Scientist: The target is methylmalonyl-CoA epimerase, and the site is a patch of helices, strands and loops where hydrophobic residues mix with charged ones. The binder is a nanobody.

Target sequence: MEKAEVKSVHEVVLAVKDAEKAVSLYEELFGLKFTLSWELPWEKMRVRAAMIGETQFHIVESTSPDGVIAKFIEKKGEGIHHICFKVKGLKEMIERFKEKGVRLVPENPISVGNVSYIFLHPSSTYGVLIELIEEG

Starting nanobody: QVQLVESGGGLVQSGDSLRLSCTASGRISSFLSMGWYRQAPGKRRELVADIVLGGGTNYADSVKGRFTISRDNTKDTVYLQMNSLKPEDTAVYYCNAHDSYGEDEYWGKGTQVTVSS

Modelled complex:
């Protein structure tokens, strides 16, 4: 019997209007060290990240008013955009979720290199956009 | 609301190539995901290819190695390059997108692809 299971919280993604102000606040309050930084020009995103144990805490700002993060903030305000679970048995997990009526975004897992991932529609999970990721 | 408009369909022969385009009325950089589905007469609509936040892609087994999805922010367009077309690829091809949080889903009206033997 193959055991499909969540192994850890891989990422927590916080969407904000001003990443440097949020980083400064989280450093002051919690002592987090935001030592990682990158941009995703395609997604119009600027990312600052700190490690909390095995979890990457991302503070994300949009670089334009028409990116994913900007549109999220416009509709829902600043807050958690998504939470990513690292899993084993992603394919089996998705099959079980479909049987239970969980909606997926997109319908099947997506691959980049050795990594597979998918989003769960927020209506299935109390309004939280959940990402599942499996590393090969 | 967001409108998705497909183009590039047509009649071709087996072995030919086609490139489909899906142009959005808004910025494609604002979508969590975009993709292509197809529906042949009397069959269920099926996923062909997706591209998702972070650049990850997925392809149906029946098109792997022959079809390629890509996107161009400057034109707000997602493409499906279809090589080595087969009669089995005959279908209406639909563009699909999910908004920035994945909640709202949008569909185009479709473009016909017909592959003759």
């Amino acid at each position: 019997m193959e055991k499909a299971e969540v192994k850890s919280v891989h990422e927590v993604v916080l969407a904000v209007k001003d990443a440097e102000k949020a980083v400064s606040l989280y450093e002051e309050l919690f002592g987090l060290k935001f030592t990682l930084s990158w941009e995703l020009p395609w997604e119009k995103m600027r990312v600052r990240a700190a490690m909390i144990g095995e979890t990457q805490f991302h503070i994300v700002e949009s670089t334009s008013p028409d990116g994913v993060i900007a549109k999220f903030i416009e509709k829902k305000g600043e807050g958690i955009h998504h939470i990513c679970f690292k899993v084993k048995g992603l394919k089996e997990m998705i099959e079980r979720f479909k049987e239970k009526g969980v909606r997926l975004v997109p319908e099947n897992p997506i691959s980049v290199g050795n990594v597979s991932y998918i989003f769960l529609h927020p209506s299935s999970t109390y309004g939280v956009l959940i990402e599942l990721i499996e590393e090969g | 609301q967001v409108q998705l408009v497909e183009s590039g369909g047509g009649l071709v022969q087996s072995g030919d190539s086609l490139r489909l385009s899906c142009t959005a009325s808004g910025r494609i950089s604002s979508f969590l995901s975009m993709g292509w589905y197809r529906q042949a007469p009397g069959k269920r609509r099926e996923l062909v290819a997706d591209i998702v936040l972070g650049g990850g892609t997925n392809y149906a087994d029946s098109v792997k190695g022959r079809f390629t999805i890509s996107r161009d922010n400057t034109k707000d367009t997602v493409y499906l390059q279809m090589n080595s077309l087969k009669p089995e690829d005959t279908a209406v091809y639909y563009c699909n997108a999910h908004d920035s949080y994945g909640e709202d889903e949008y569909w185009g009206k479709g473009t016909q692809v017909t592959v003759s033997s």

Colleague: All the structures and outcomes here are computed predictions, and none has been checked by measurement. Numbering runs sequentially along each chain, without an antibody scheme.

Scientist: What does isoleucine in place of Gly55, in the binder's CDR2, do to the strength of the complex?

Colleague: Weakens it, in the prediction. Glycine only grazes target Tyr117, and isoleucine rests against it, but despite some new contacts elsewhere, binder Ile28 leaves target Trp42, and binder Asp50 and Val52 leave target Pro106. The starting design remains the current lead.

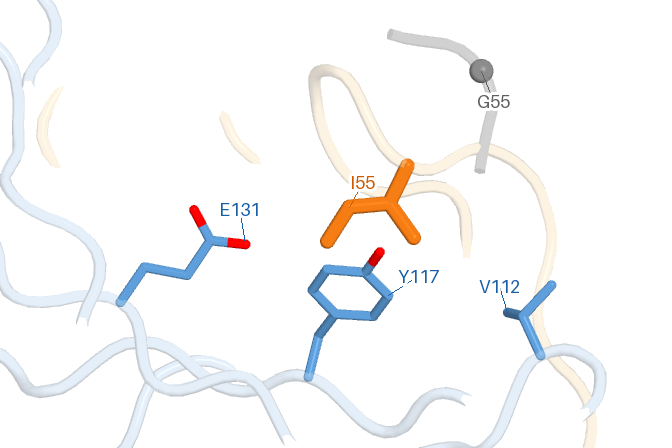
Isoleucine (orange) in place of Gly55 (gray, from the old binder overlaid on the new pose), with target Val112, Tyr117 and Glu131 in blue. In every panel, a dashed line is a polar contact in that particular model; the text goes by what most predictions agree on, which may be fewer bonds.

Scientist: With isoleucine in place of Asn58 in CDR2, is binding tightened or loosened?

Colleague: Seemingly neither, as modelled. Isoleucine keeps asparagine's contacts with target Pro109 and Ile110 and adds Asn108, but the backbone hydrogen bond from binder Thr57 to target Ser111 goes, perhaps offsetting the gain. It is not kept.

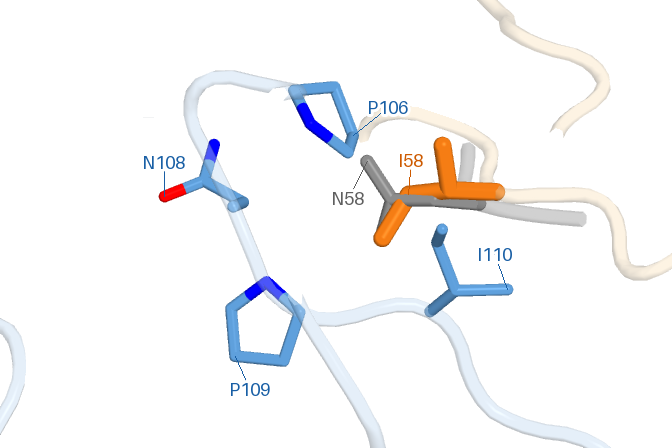
Isoleucine in place of Asn58, with target Asn108, Pro109 and Ile110.

Scientist: Suppose glycine goes in place of Asn58. What happens to binding?

Colleague: It is predicted to improve greatly, and this becomes the current lead. Glycine only brushes target Pro109 and Ile110, where asparagine lies snugly, so the contacts don't explain the gain. Possibly the backbone benefits from glycine's freedom.

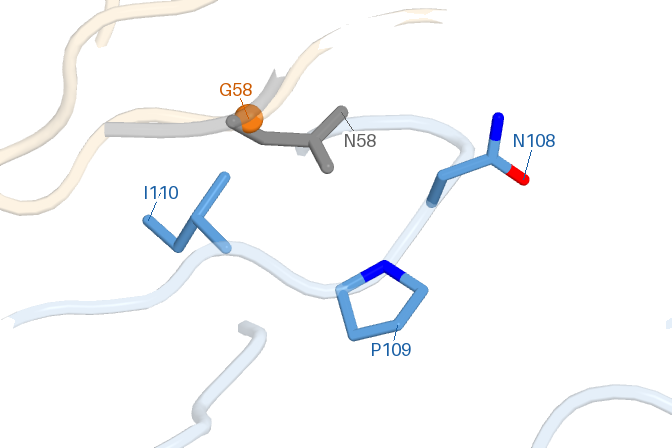
Glycine in place of Asn58, with target Asn108, Pro109 and Ile110.

Scientist: What does phenylalanine in place of Thr57, next door, do to the complex?

Colleague: Nothing notable to its computed strength, so threonine stays. Both residues hydrogen-bond to target Ser111 backbone to backbone, which needs no particular side chain, and the ring finds no partner of its own.

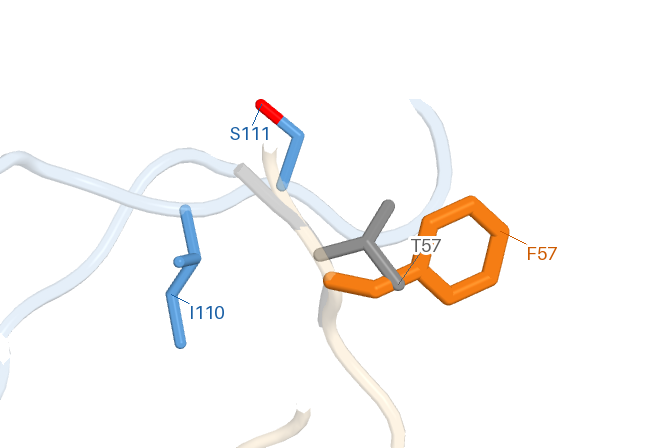
Phenylalanine in place of Thr57, with target Ile110 and Ser111.

Scientist: Does alanine in place of Gly56, also in CDR2, tighten or loosen binding?

Colleague: Loosens it sharply, the prediction says, so glycine stays. Alanine touches target Tyr117 but gives up glycine's backbone hydrogen bond to it. Binder Leu53 also loses its bond to that tyrosine, and binder Thr57 its bond to target Ser111. Even a methyl group seems enough to displace this turn.

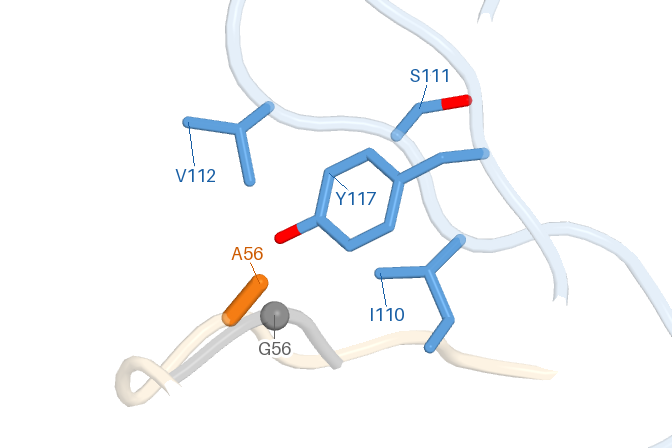
Alanine in place of Gly56, with target Ser111, Val112 and Tyr117.

Scientist: Suppose CDR1 has methionine in place of Ile28. What then?

Colleague: Binding is expected to weaken, and the substitution is dropped. Isoleucine leans on target Trp42, whereas methionine finds no lasting contact. The stiffer, branched side chain may sit more steadily against the ring.

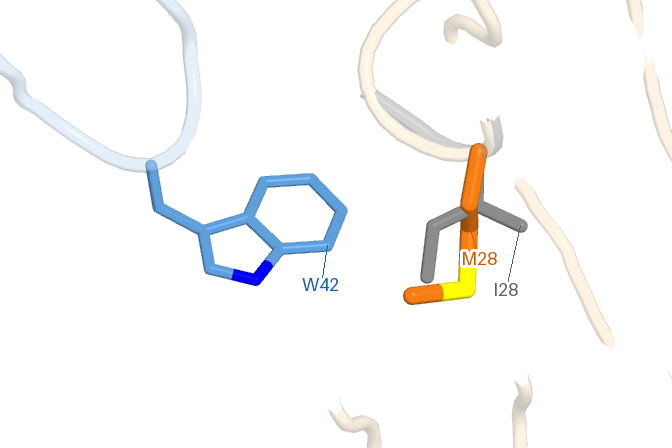
Methionine in place of Ile28, with target Trp42.

Scientist: What does arginine in place of Leu53 in CDR2 do to the complex?

Colleague: Weakens it greatly, as modelled, so leucine stays. Leucine nestles against target Glu43, Met45 and Val68. Arginine forms a salt bridge with that glutamate but loses the methionine. The likely trouble is putting a charge into a largely hydrophobic spot, at a cost the salt bridge doesn't repay.

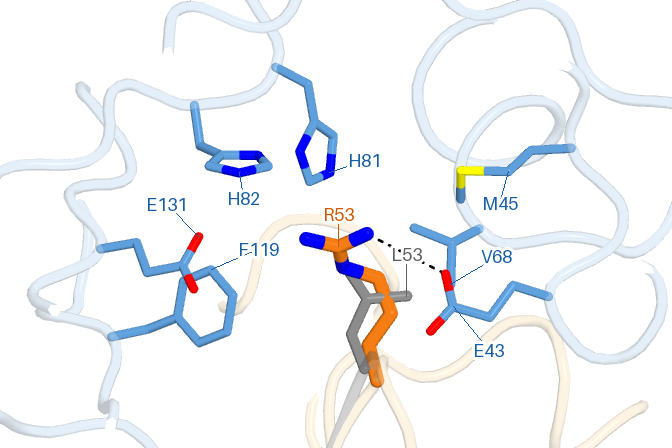
Arginine in place of Leu53, with target Glu43, Met45, Val68 and Phe119.

Scientist: With tyrosine in place of Gly55 in CDR2, is binding tighter or looser?

Colleague: Much looser, by the look of the prediction, and the current lead stands. Tyrosine presses on target Tyr117, which glycine hardly reaches, and hydrogen-bonds to target Glu131. However, binder Gly56 and Thr57 lose their backbone bonds to target Tyr117 and Ser111. As with isoleucine, bulk here appears to gain contact at other residues' expense.

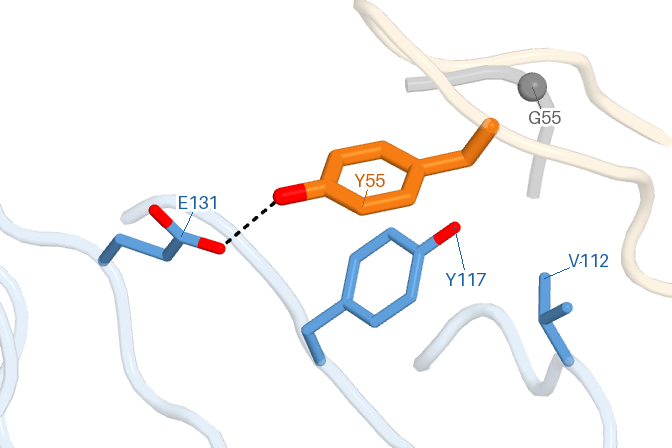
Tyrosine in place of Gly55, with target Val112, Tyr117 and Glu131.

Scientist: Suppose this round puts methionine in place of Ser33, in CDR1. How does binding respond?

Colleague: Predicted binding falls steeply, so serine stays. Serine scarcely meets target Val105, while methionine lies against both Val105 and Pro106. Meanwhile binder Val52 loses that proline, binder Leu47 loses target Asn108, and binder Arg27 comes near the like charge of target Lys44. That suggests crowding that shifts the binder.

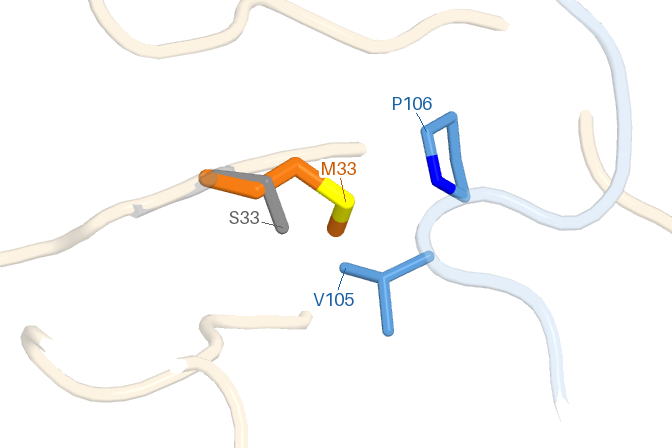
Methionine in place of Ser33, with target Val105 and Pro106.

Scientist: What does serine in place of Glu103, in CDR3, do to the strength of the complex?

Colleague: Lowers its computed strength severely, so it is set aside. Glutamate forms a salt bridge with target Lys76 and rests on target His121 and Pro122. Serine, short and neutral, keeps only the backbone hydrogen bond to that histidine. Both charge and reach could matter.

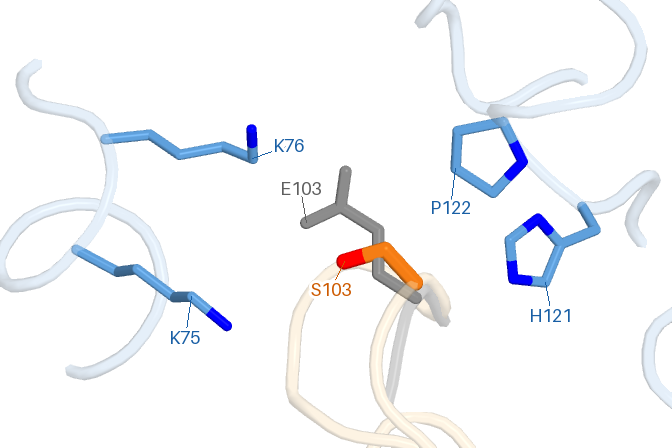
Serine in place of Glu103, with target Lys75, Lys76, His121 and Pro122.

Scientist: With tyrosine in place of Ser30 in CDR1, is binding tightened or loosened?

Colleague: Apparently neither, in the prediction, and serine is retained. Both touch target Lys71. Tyrosine trades serine's backbone hydrogen bond with target Asp66 for packing against that residue, seemingly an even exchange.

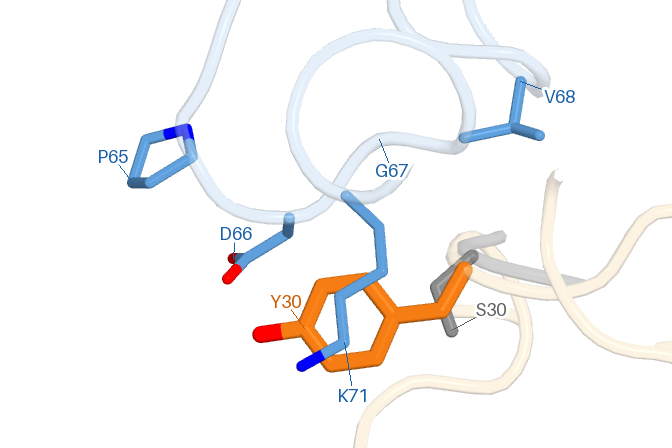
Tyrosine in place of Ser30, with target Asp66 and Lys71.

Scientist: Suppose proline is introduced in place of Asp50, at the start of CDR2. What happens?

Colleague: Binding is expected to improve, and Pro50 joins Gly58 in the current lead. Aspartate contacts target Pro106, and proline reaches both that residue and target Ile110. A nonpolar ring plausibly suits this hydrophobic pair better than a carboxylate with no salt bridge to the target.

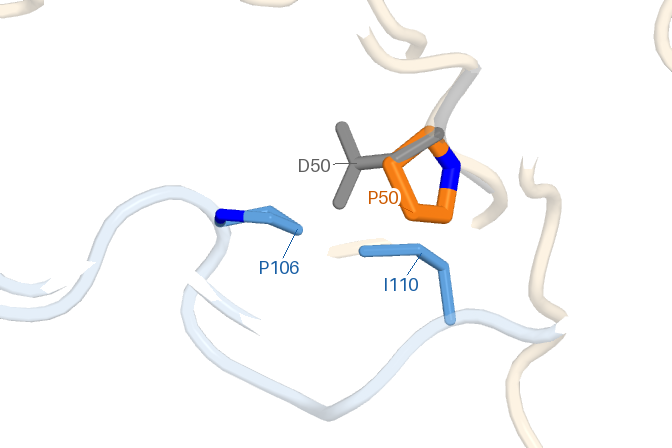
Proline in place of Asp50, with target Pro106 and Ile110.

Scientist: What does glutamine in place of Glu103 in CDR3 do to the complex?

Colleague: Weakens it, as computed, so glutamate stays. In the current lead, glutamate pairs with both Lys75 and Lys76 of the target. Glutamine holds on to target His121 but loses the salt bridges and target Pro122. Since the side chains are similar in size, this points to charge.

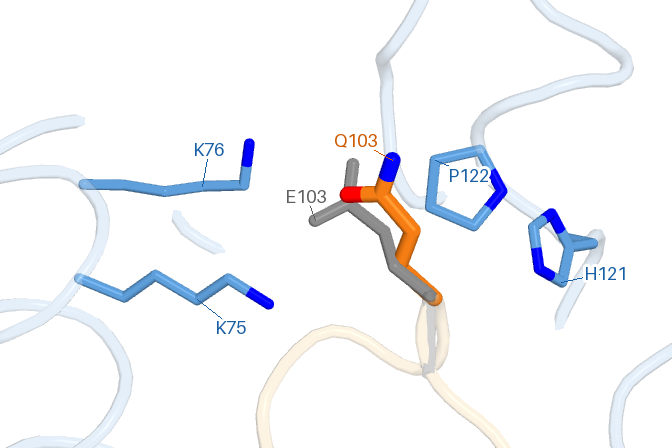
Glutamine in place of Glu103, with target Lys75, Lys76, His121 and Pro122.

Scientist: Does leucine in place of Ser33 in CDR1 tighten or loosen binding?

Colleague: Loosens it greatly, by the prediction, and it is not kept. Leucine makes fuller contact with target Val105 than serine does, but binder Val52 again comes off target Pro106, and binder Leu53 loses its hydrogen bond to target Tyr117. As with methionine, there seems to be too little room.

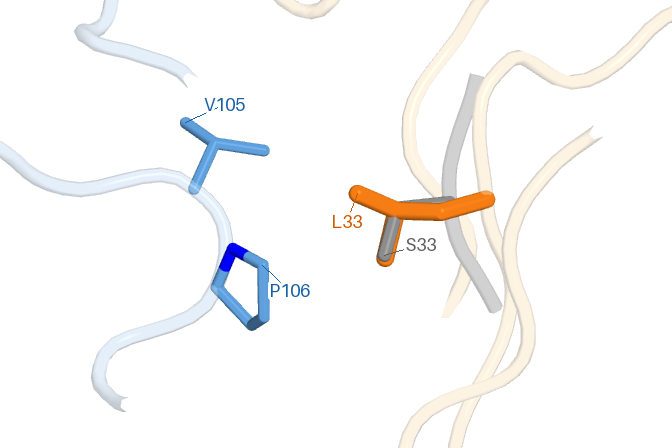
Leucine in place of Ser33, with target Val105 and Pro106.

Scientist: Suppose CDR2 carries isoleucine in place of Leu53. What happens to binding?

Colleague: Little change is predicted, so leucine remains. Isoleucine preserves the contacts with target Glu43, Met45 and Val68 and the backbone bond to Tyr117, and adds target Phe119. Unlike arginine, it keeps the position hydrophobic, which may be why it is tolerated.

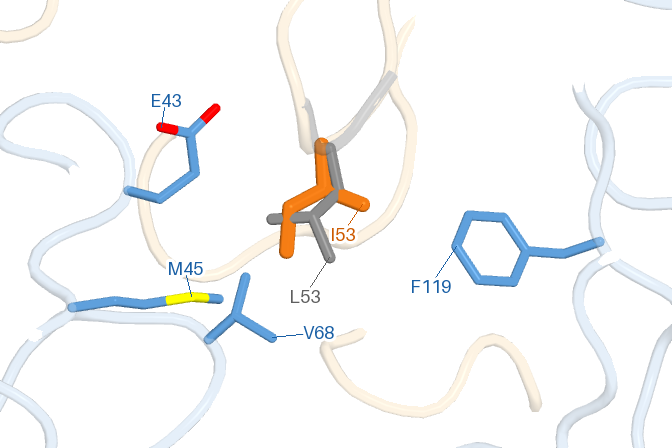
Isoleucine in place of Leu53, with target Glu43, Met45, Val68 and Phe119.

Scientist: What does lysine in place of Ser30 in CDR1 do to the strength of the complex?

Colleague: Nothing notable, as modelled, and the current lead is unchanged. Like serine, lysine bonds to target Asp66 through the backbone and touches target Lys71. Its charge adds no salt bridge.

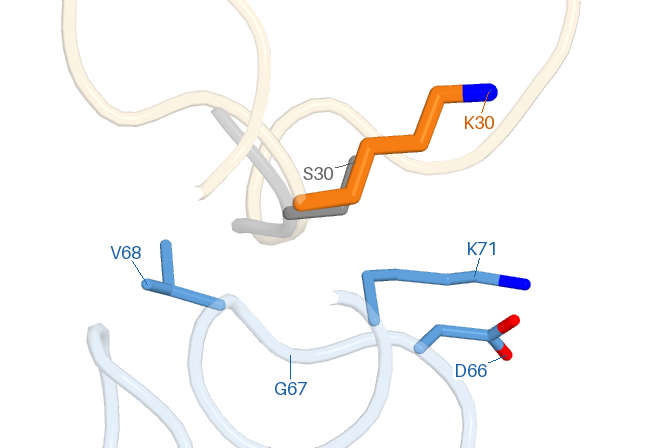
Lysine in place of Ser30, with target Asp66 and Lys71.

Scientist: Which design comes out best overall?

Colleague: The one with glycine in place of Asn58 and proline in place of Asp50. It is predicted to bind far better than the start, with a confidently modelled interface.

Its sequence: QVQLVESGGGLVQSGDSLRLSCTASGRISSFLSMGWYRQAPGKRRELVAPIVLGGGTGYADSVKGRFTISRDNTKDTVYLQMNSLKPEDTAVYYCNAHDSYGEDEYWGKGTQVTVSS

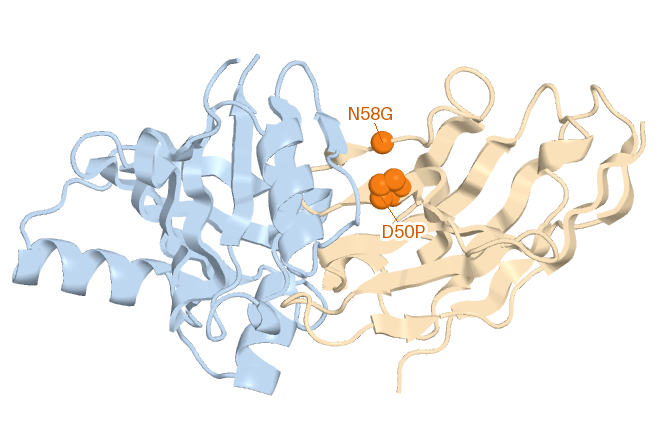
The final complex, with the target pale blue, the binder pale orange and the side chains that differ from the start as orange spheres.

Scientist: So what does this target want from a binder?

Colleague: The predictions favor a negative charge at binder position 103, facing target Lys75 and Lys76, and branched hydrophobic side chains at 28, against target Trp42, and at 53, against target Met45 and Val68. They prefer proline to aspartate at 50, and glycine at 58. Binder Arg71, Asp99, Ser100, Tyr101 and Asp104 also carry the modelled interface, though no round tests them, while positions 30 and 57 tolerate the substitutions tried.

They argue against arginine at 53, a neutral residue at 103, and extra bulk at binder Ser33, Gly55 or Gly56. At those small residues, new contact comes with losses elsewhere, so the predictions favor preserving CDR2's fit against target Pro106 and its backbone hydrogen bonds to target Ser111 and Tyr117.